Scientist: How does a binder grip a site that mixes greasy, aromatic side chains with lysines and arginines? The target is a ketosteroid isomerase-related protein from Bradyrhizobium, and the binder is a nanobody.

Target sequence: MPSHVDLAKLFLNILGSGNLSSLKDIFSEDIRIEYPGLRAVTGSGKVVLLLKRIFSQFETLRFEALDFIQDGEKLCVTWKNDGRLKTGDAFRNEGATVLHIKNGAIDYVSDYFKYDRKDTQP

Starting nanobody: QVKLEESGGGLVQAGGSLRLSCAASGSVSSILNVGWFRQAPGKEREFVADINWVDGETYYADSVKGRFTIYRDNYKNTVYLQMNSLKPEDTAVYYCNAVVAFRPGPYWGQGTQVTVSS

Predicted structure:
């Protein structure tokens, strides 16, 4: 049975892989995601569609998990990523994702992005 | 980067209709949600309506339910706000806004004035 850390790493790897349909294998049916700026989205099908929209812009993308903070069913993973947009532009981001894991499945995801001063300049 | 351009504002008599447009350009593939907020003089900016770019779900402030309809034209990357049965209290600057993947906050247009005379 994979650890919560193993499941979080798998989740991030799937996001970078371009094969997001496999998320259904690690999500609960009623998973809920809270993405910055959006109302919560509930349901594995809807969450996968949202994540496909978000990650379809990348030609390549790789996540590196940094720190893991676990308390019971809750896990916070900090991460950074790098890749290339389909436009050819380089991409990088950093953040934290809070996961709730029950019975070997992710049933909650909340993303928090690390603010970069250069990204907010006009 | 995403750029938003509002249009369609103007002066209209109470009971009338207007259609606002928000044309999105630039990195439109990263848009997740588009909506409208409004701000009357001396008041806080308030939510009016939005539409989810992935599943098309719409949400409305209670004050506009049944009178306003938000919808999108995927071909033109444009969101419309059809405003019917307008009231003087709908007078405000209307701002389009977009939630964009991996951005610290939403993008805002410059606003379009709607004035409803009694």
């Amino acid at each position: 049975m994979p650890s919560h850390v193993d499941l979080a790493k798998l989740f991030l790897n799937i996001l970078g892989s371009g094969n997001l349909s496999s998320l259904k294998d690690i999500f609960s049916e009623d998973i809920r995601i809270e993405y910055p700026g959006l109302r919560a989205v509930t349901g594995s099908g809807k969450v996968v569609l949202l994540l496909k929209r978000i990650f379809s812009q990348f030609e390549t993308l790789r996540f590196e998990a940094l720190d893991f903070i676990q308390d019971g069913e809750k896990l916070c993973v900090t991460w950074k990523n790098d890749g290339r947009l389909k436009t050819g532009d380089a991409f990088r981001n950093e953040g934290a994702t809070v996961l709730h894991i029950k019975n070997g499945a992710i049933d909650y995801v909340s993303d928090y992005f690390k603010y970069d001063r250069k990204d907010t300049q006009p | 980067q995403v750029k938003l351009e509002e249009s369609g504002g103007g002066l209209v008599q109470a009971g009338g209709s207007l259609r606002l447009s928000c044309a999105a350009s630039g990195s439109v593939s990263s848009i997740l949600n588009v909506g409208w907020f409004r701000q009357a003089p001396g008041k806080e900016r308030e939510f009016v309506a939005d539409i989810n770019w992935v599943d098309g779900e719409t949400y409305y402030a209670d004050s506009v339910k049944g009178r306003f309809t938000i919808y999108r034209d995927n071909y033109k990357n444009t969101v419309y706000l059809q405003m019917n049965s307008l009231k003087p209290e709908d007078t405000a600057v209307y701002y389009c806004n977009a939630v964009v993947a991996f951005r610290p906050g939403p993008y805002w247009g410059q606003g379009t004035q709607v004035t409803v005379s009694s």

Colleague: It has to cover nonpolar surface while accommodating the charges. The structures and outcomes here are all computed, not measured, and may be mistaken. Numbering runs sequentially along each chain, without an antibody scheme. Each step mutates the binder and is compared with the parent sequence, the best design so far.

Scientist: What do Y59L in CDR2 and F102L in CDR3 do?

Colleague: The pair is predicted to bind worse. L59 still rests against target R39. L102 keeps the backbone hydrogen bond to target Y35 but loses the phenylalanine's contacts with F55, N93 and F113. That may be costly in this parent, though neither mutation is isolated.

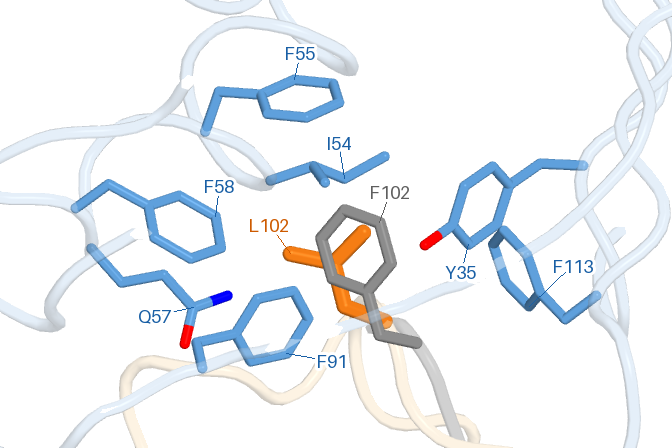
F102L near target Y35, F55 and F113, with the old side chain gray, the new one orange and target residues blue. Each close-up shows one of several predicted models, with close polar atoms joined by dashes; the discussion ignores those that don't recur across predictions.

Scientist: And V54P with E57L, both in CDR2?

Colleague: They are predicted to be tolerated, without displacing the parent. Proline covers target L49, L50 and R53 as valine does. L57 gives up the salt bridge to target K46, which suggests that bridge is dispensable.

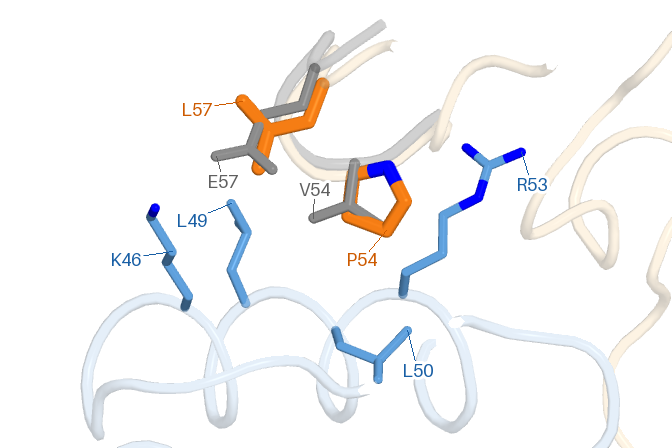
V54P and E57L beside target K46, L49, L50 and R53.

Scientist: What about W53F in CDR2 and P104I in CDR3?

Colleague: Predicted affinity hardly moves, so the parent stays. Either aromatic only grazes target R53. Where proline merely brushes target Y115, isoleucine lies against F113, K114 and Y115, but binder V28 loses its backbone hydrogen bond to target R53.

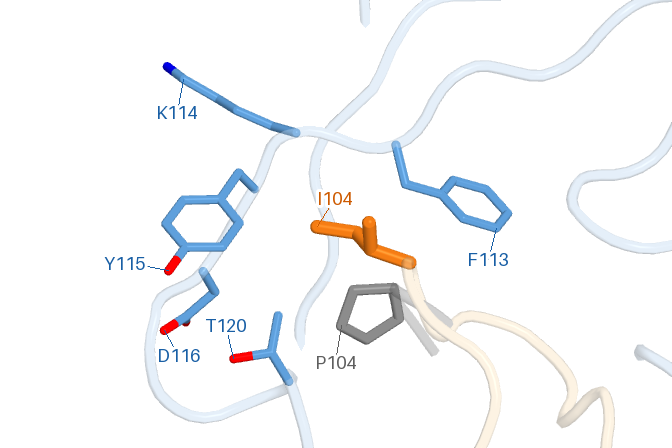
P104I with target F113, K114 and Y115.

Scientist: How do N33Q in CDR1 and D55E in CDR2 fare?

Colleague: They are expected to help, and both enter the parent sequence. Each adds a methylene, and the reach may matter. Q33 keeps contact with target L38 and adds a hydrogen bond to the backbone of G37, while E55 settles against target K46, which aspartate scarcely reaches.

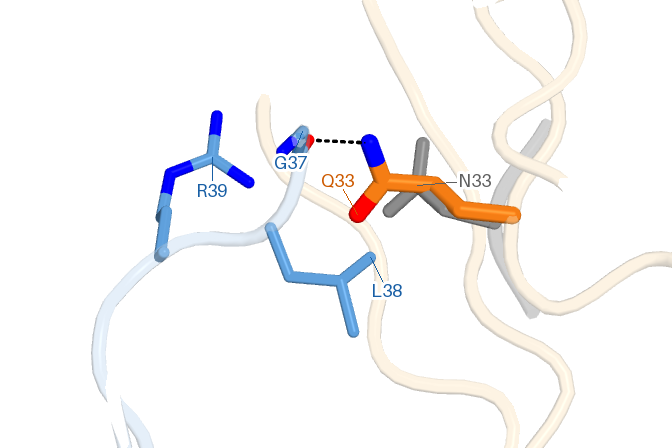
N33Q beside target G37, L38 and R39.

Scientist: Suppose we take W53Y with R103W in CDR3?

Colleague: Predicted binding is essentially unchanged, and neither is kept. Tyrosine leans on target R53, as tryptophan does in this parent. W103 replaces arginine's glancing contacts with packing against target D119, T120 and Q121, a polar stretch that may offer a large ring little reward.

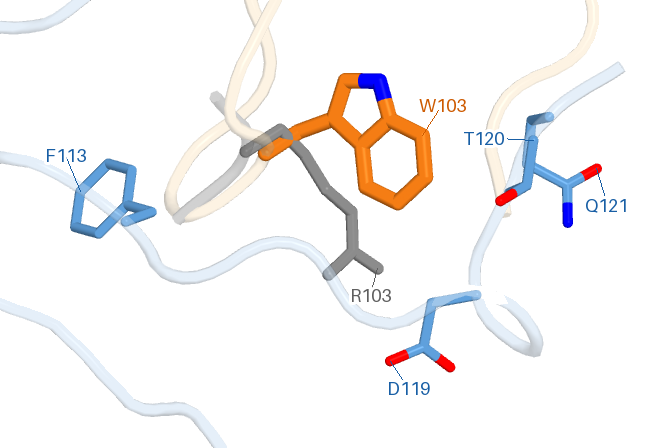
R103W near target D119, T120 and Q121.

Scientist: What happens with L32E in CDR1 and Y59Q?

Colleague: Predicted affinity decreases sharply, and no reliable bound arrangement emerges. In the parent, L32 nestles among target Y35, L38, I54 and R53, while Y59 meets target R39. Burying a carboxylate in that largely nonpolar patch is a plausible cause.

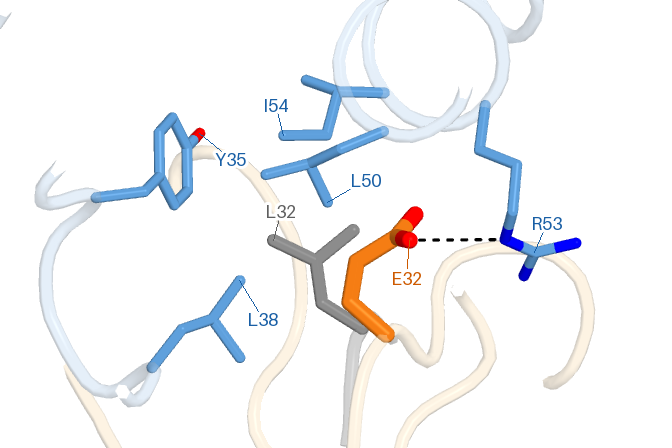
L32E with target Y35, L38, R53 and I54.

Scientist: And the opposite charge, L32K, with Y59W?

Colleague: This is expected to be a far weaker binder, again without a trustworthy placement. Lysine would bring its charge into the same greasy patch, near target R53, although the larger ring at binder position 59 could contribute.

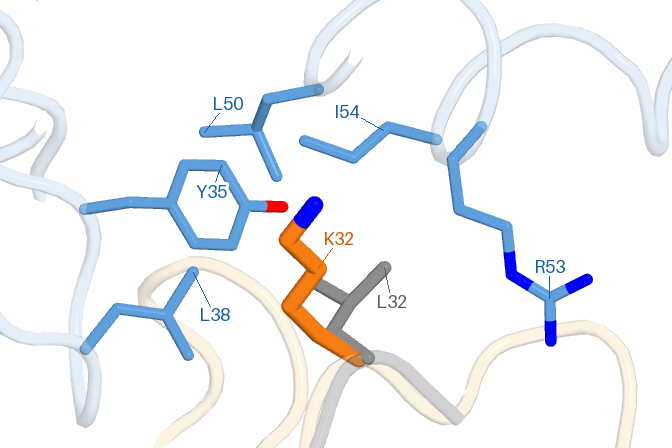
L32K laid onto the parent's pose, among target Y35, L38, R53 and I54.

Scientist: What of R103S and P104L in CDR3?

Colleague: The variant is predicted to bind better and becomes the parent. Serine, like arginine, makes only light contact. Leucine lies against target F113, Y115 and D116, where proline just skims the surface. That coverage may help, but isoleucine also adds contacts here without a net gain, so the credit stays with the pair. Binder Q33 loses its hydrogen bond to target G37.

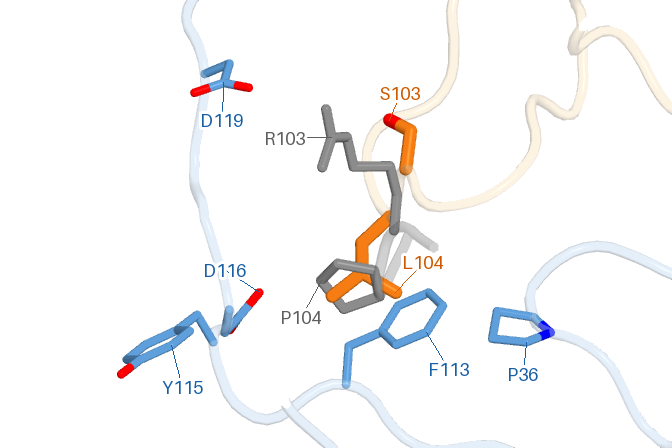
R103S and P104L near target F113, Y115 and D116.

Scientist: How about L32Y with E57Y?

Colleague: That is predicted to be severely damaging, with no dependable model of the complex. Tyrosine may be too bulky for leucine's place among target Y35, L38, L50 and I54. E57Y also removes the partner for target K46, though an earlier step tolerates that loss.

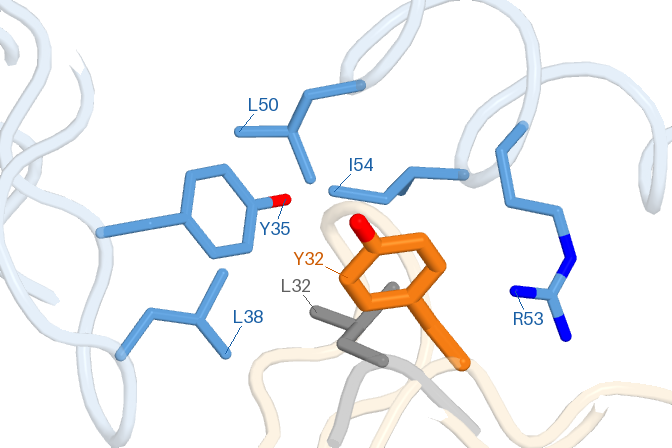
L32Y among target Y35, L38, L50 and I54.

Scientist: What if E55D restores the aspartate, alongside A101Y in CDR3?

Colleague: Together they are expected to hurt badly. D55 trades packing on target K46 and L49 for a salt bridge to K46. Alanine touches only target I54, whereas Y101 also reaches Y35, F55 and F113 and hydrogen-bonds to D111. Those gains don't explain the decline, but binder L104 leaves target F113, so the ring may crowd the loop.

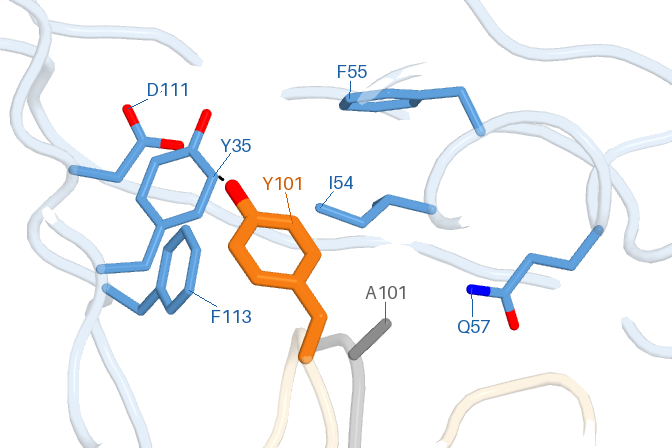
A101Y with target Y35, I54, F55, D111 and F113.

Scientist: And V34M in CDR1 with E55W?

Colleague: Predicted affinity increases, and both are carried forward. W55 spreads over target V41 and K46, where glutamate meets K46 and L49. An indole can cover both a valine and a lysine's hydrocarbon stem, which may be the benefit. Neither residue at binder position 34 contacts the target steadily, though an indirect effect is possible.

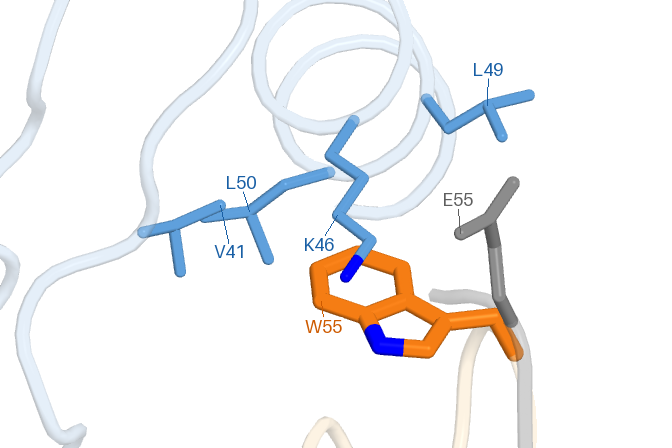
E55W beside target V41, K46 and L49.

Scientist: What do F102K and S103T do?

Colleague: They are predicted to bind much worse. The parent's F102 sits against target I54, F55, F58, F91 and R117, with backbone hydrogen bonds to Y35 and R117. Lysine retains only F91, and binder L104 lets go of target D116. T103 stays peripheral like serine, so a charge in the aromatic pocket is the likelier cause.

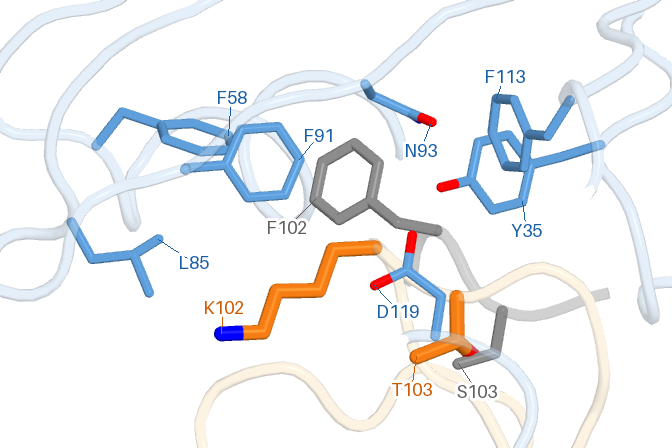
F102K and S103T near target Y35, F58, F91 and F113.

Scientist: What about D50E and Y59L in CDR2?

Colleague: Both together are predicted to be tolerated, leaving the parent in place. E50 preserves aspartate's salt bridge to target R39 and adds some packing. L59 touches that arginine as tyrosine does, so a ring seems optional there.

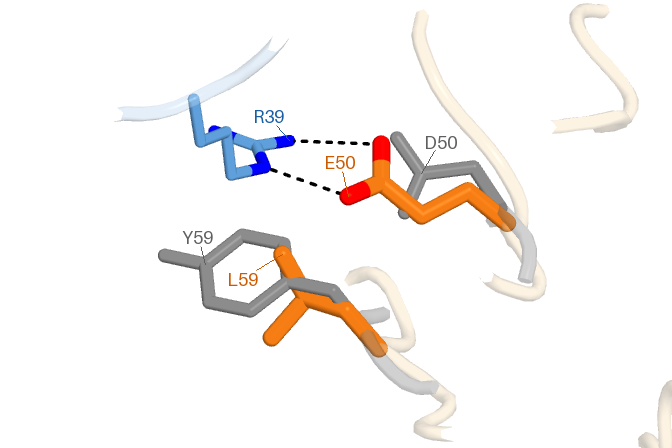
D50E and Y59L around target R39.

Scientist: And V54D with Y107G in CDR3?

Colleague: A much weaker binder is expected. D54 gains a salt bridge to target R53 but abandons L49 and L50, which valine and proline both cover. Glycine loses tyrosine's contact with target K118, and backbone hydrogen bonds to target R53 and D116 disappear elsewhere. Either mutation could be responsible.

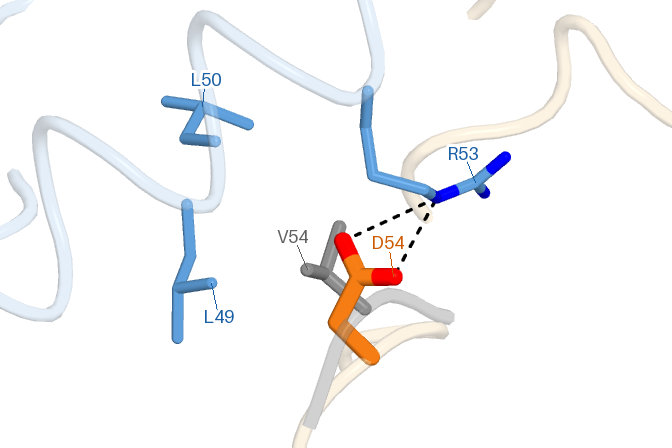
V54D beside target L49, L50 and R53.

Scientist: How does F102L fare in this parent, with S103A?

Colleague: Predicted affinity holds about level, and the parent is retained. Leucine loses target I54 and F55 but gains Q57, keeping F58, F91, R117 and both backbone hydrogen bonds. A103 remains marginal. New backbone bonds, from binder S29 to target Q57 and binder A101 to target R117, may compensate, so leucine's effect seems to depend on context.

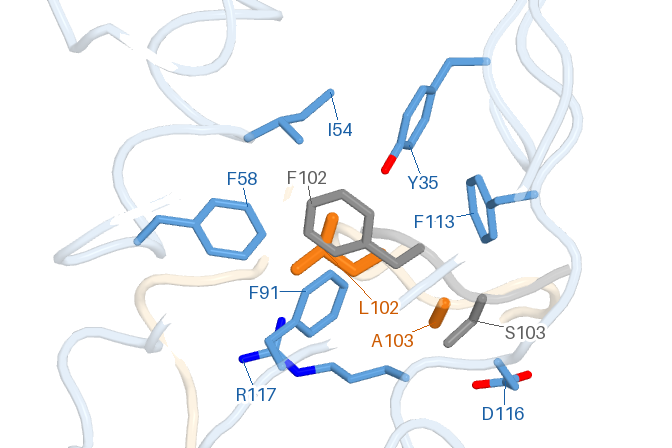
F102L and S103A near target Y35, F58, F91 and R117.

Scientist: What happens with E57W and A101L?

Colleague: They are predicted to be very damaging. W57 swaps the salt bridge to target K46 for packing, and L101 extends beyond target I54 to Q57. Meanwhile binder L32 loses target L50, F102 loses F55, and V28 loses its bond to R53. As with tyrosine, bulk at position 101 may displace neighbors.

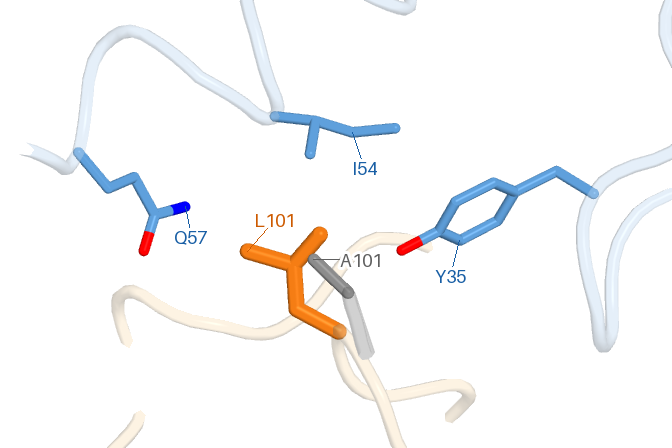
A101L with target Y35, I54 and Q57.

Scientist: And L32T with Q33L in CDR1?

Colleague: The pair is expected to hurt. Threonine keeps target L38 and L50 but no longer reaches Y35, R53 or I54, probably underfilling the patch. L33 touches target L38 as glutamine does, and binder E57 loses its salt bridge.

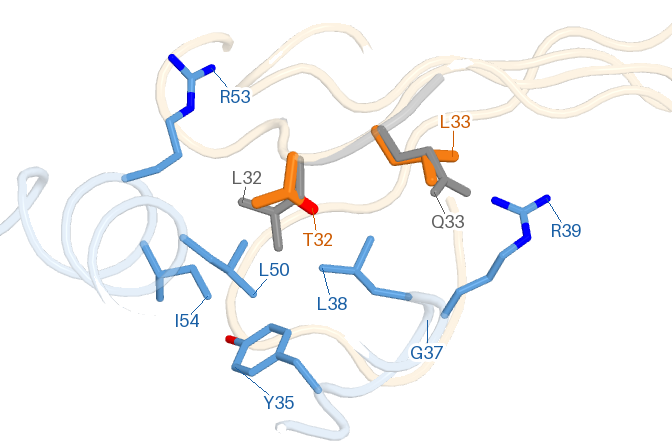
L32T and Q33L near target Y35, L38, L50 and I54.

Scientist: What about L32D with D50W?

Colleague: Predicted affinity decreases steeply, and no convincing binding mode remains. Aspartate would put charge in leucine's nonpolar seat, while tryptophan cannot form the salt bridge to target R39. Their effects can't be separated.

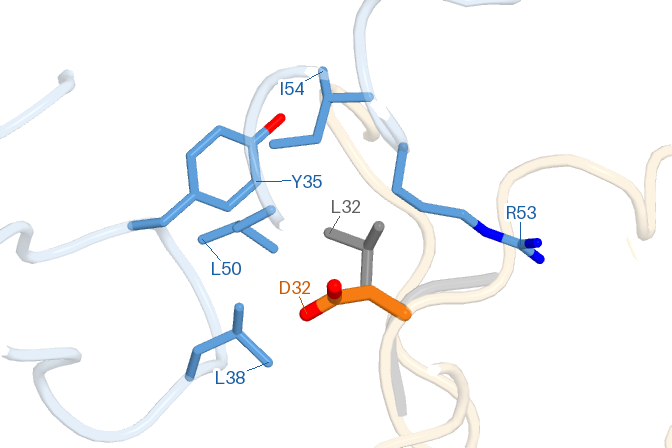
L32D laid onto the parent's pose, among target Y35, L38, L50 and I54.

Scientist: Which design is best overall?

Colleague: The one carrying N33Q, V34M, D55W, R103S and P104L. It is predicted to bind far better than the start, with a confidently modelled interface.

Final nanobody: QVKLEESGGGLVQAGGSLRLSCAASGSVSSILQMGWFRQAPGKEREFVADINWVWGETYYADSVKGRFTIYRDNYKNTVYLQMNSLKPEDTAVYYCNAVVAFSLGPYWGQGTQVTVSS

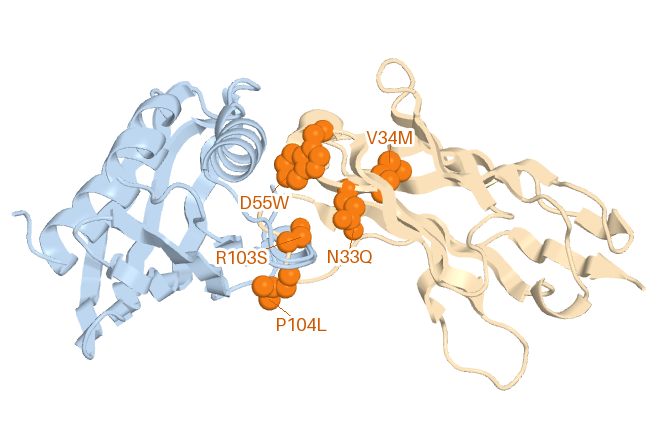
The final complex, with the target pale blue, the binder pale orange and side chains that differ from the start as orange spheres.

Scientist: So what does this target want from a binder?

Colleague: The predictions favor hydrophobic anchors of fitting size: binder L32 among target Y35, L38, L50 and I54, and F102, or in some contexts leucine, against target F58 and F91. They favor a small residue at binder position 101, a compact nonpolar one at 54, tryptophan at 55 over target V41 and K46, and leucine at 104 against target F113. An acid at 50 pairs with target R39, while backbone hydrogen bonds hold CDR1 to target R53 and CDR3 to Y35 and D116 through K118.

Binder positions 53, 59 and 103 appear more permissive. The predictions disfavor charge at 32, 54 or 102, a ring or a short polar residue at 32, and bulk at 101. Because the mutations come in pairs, each of these preferences is an inference.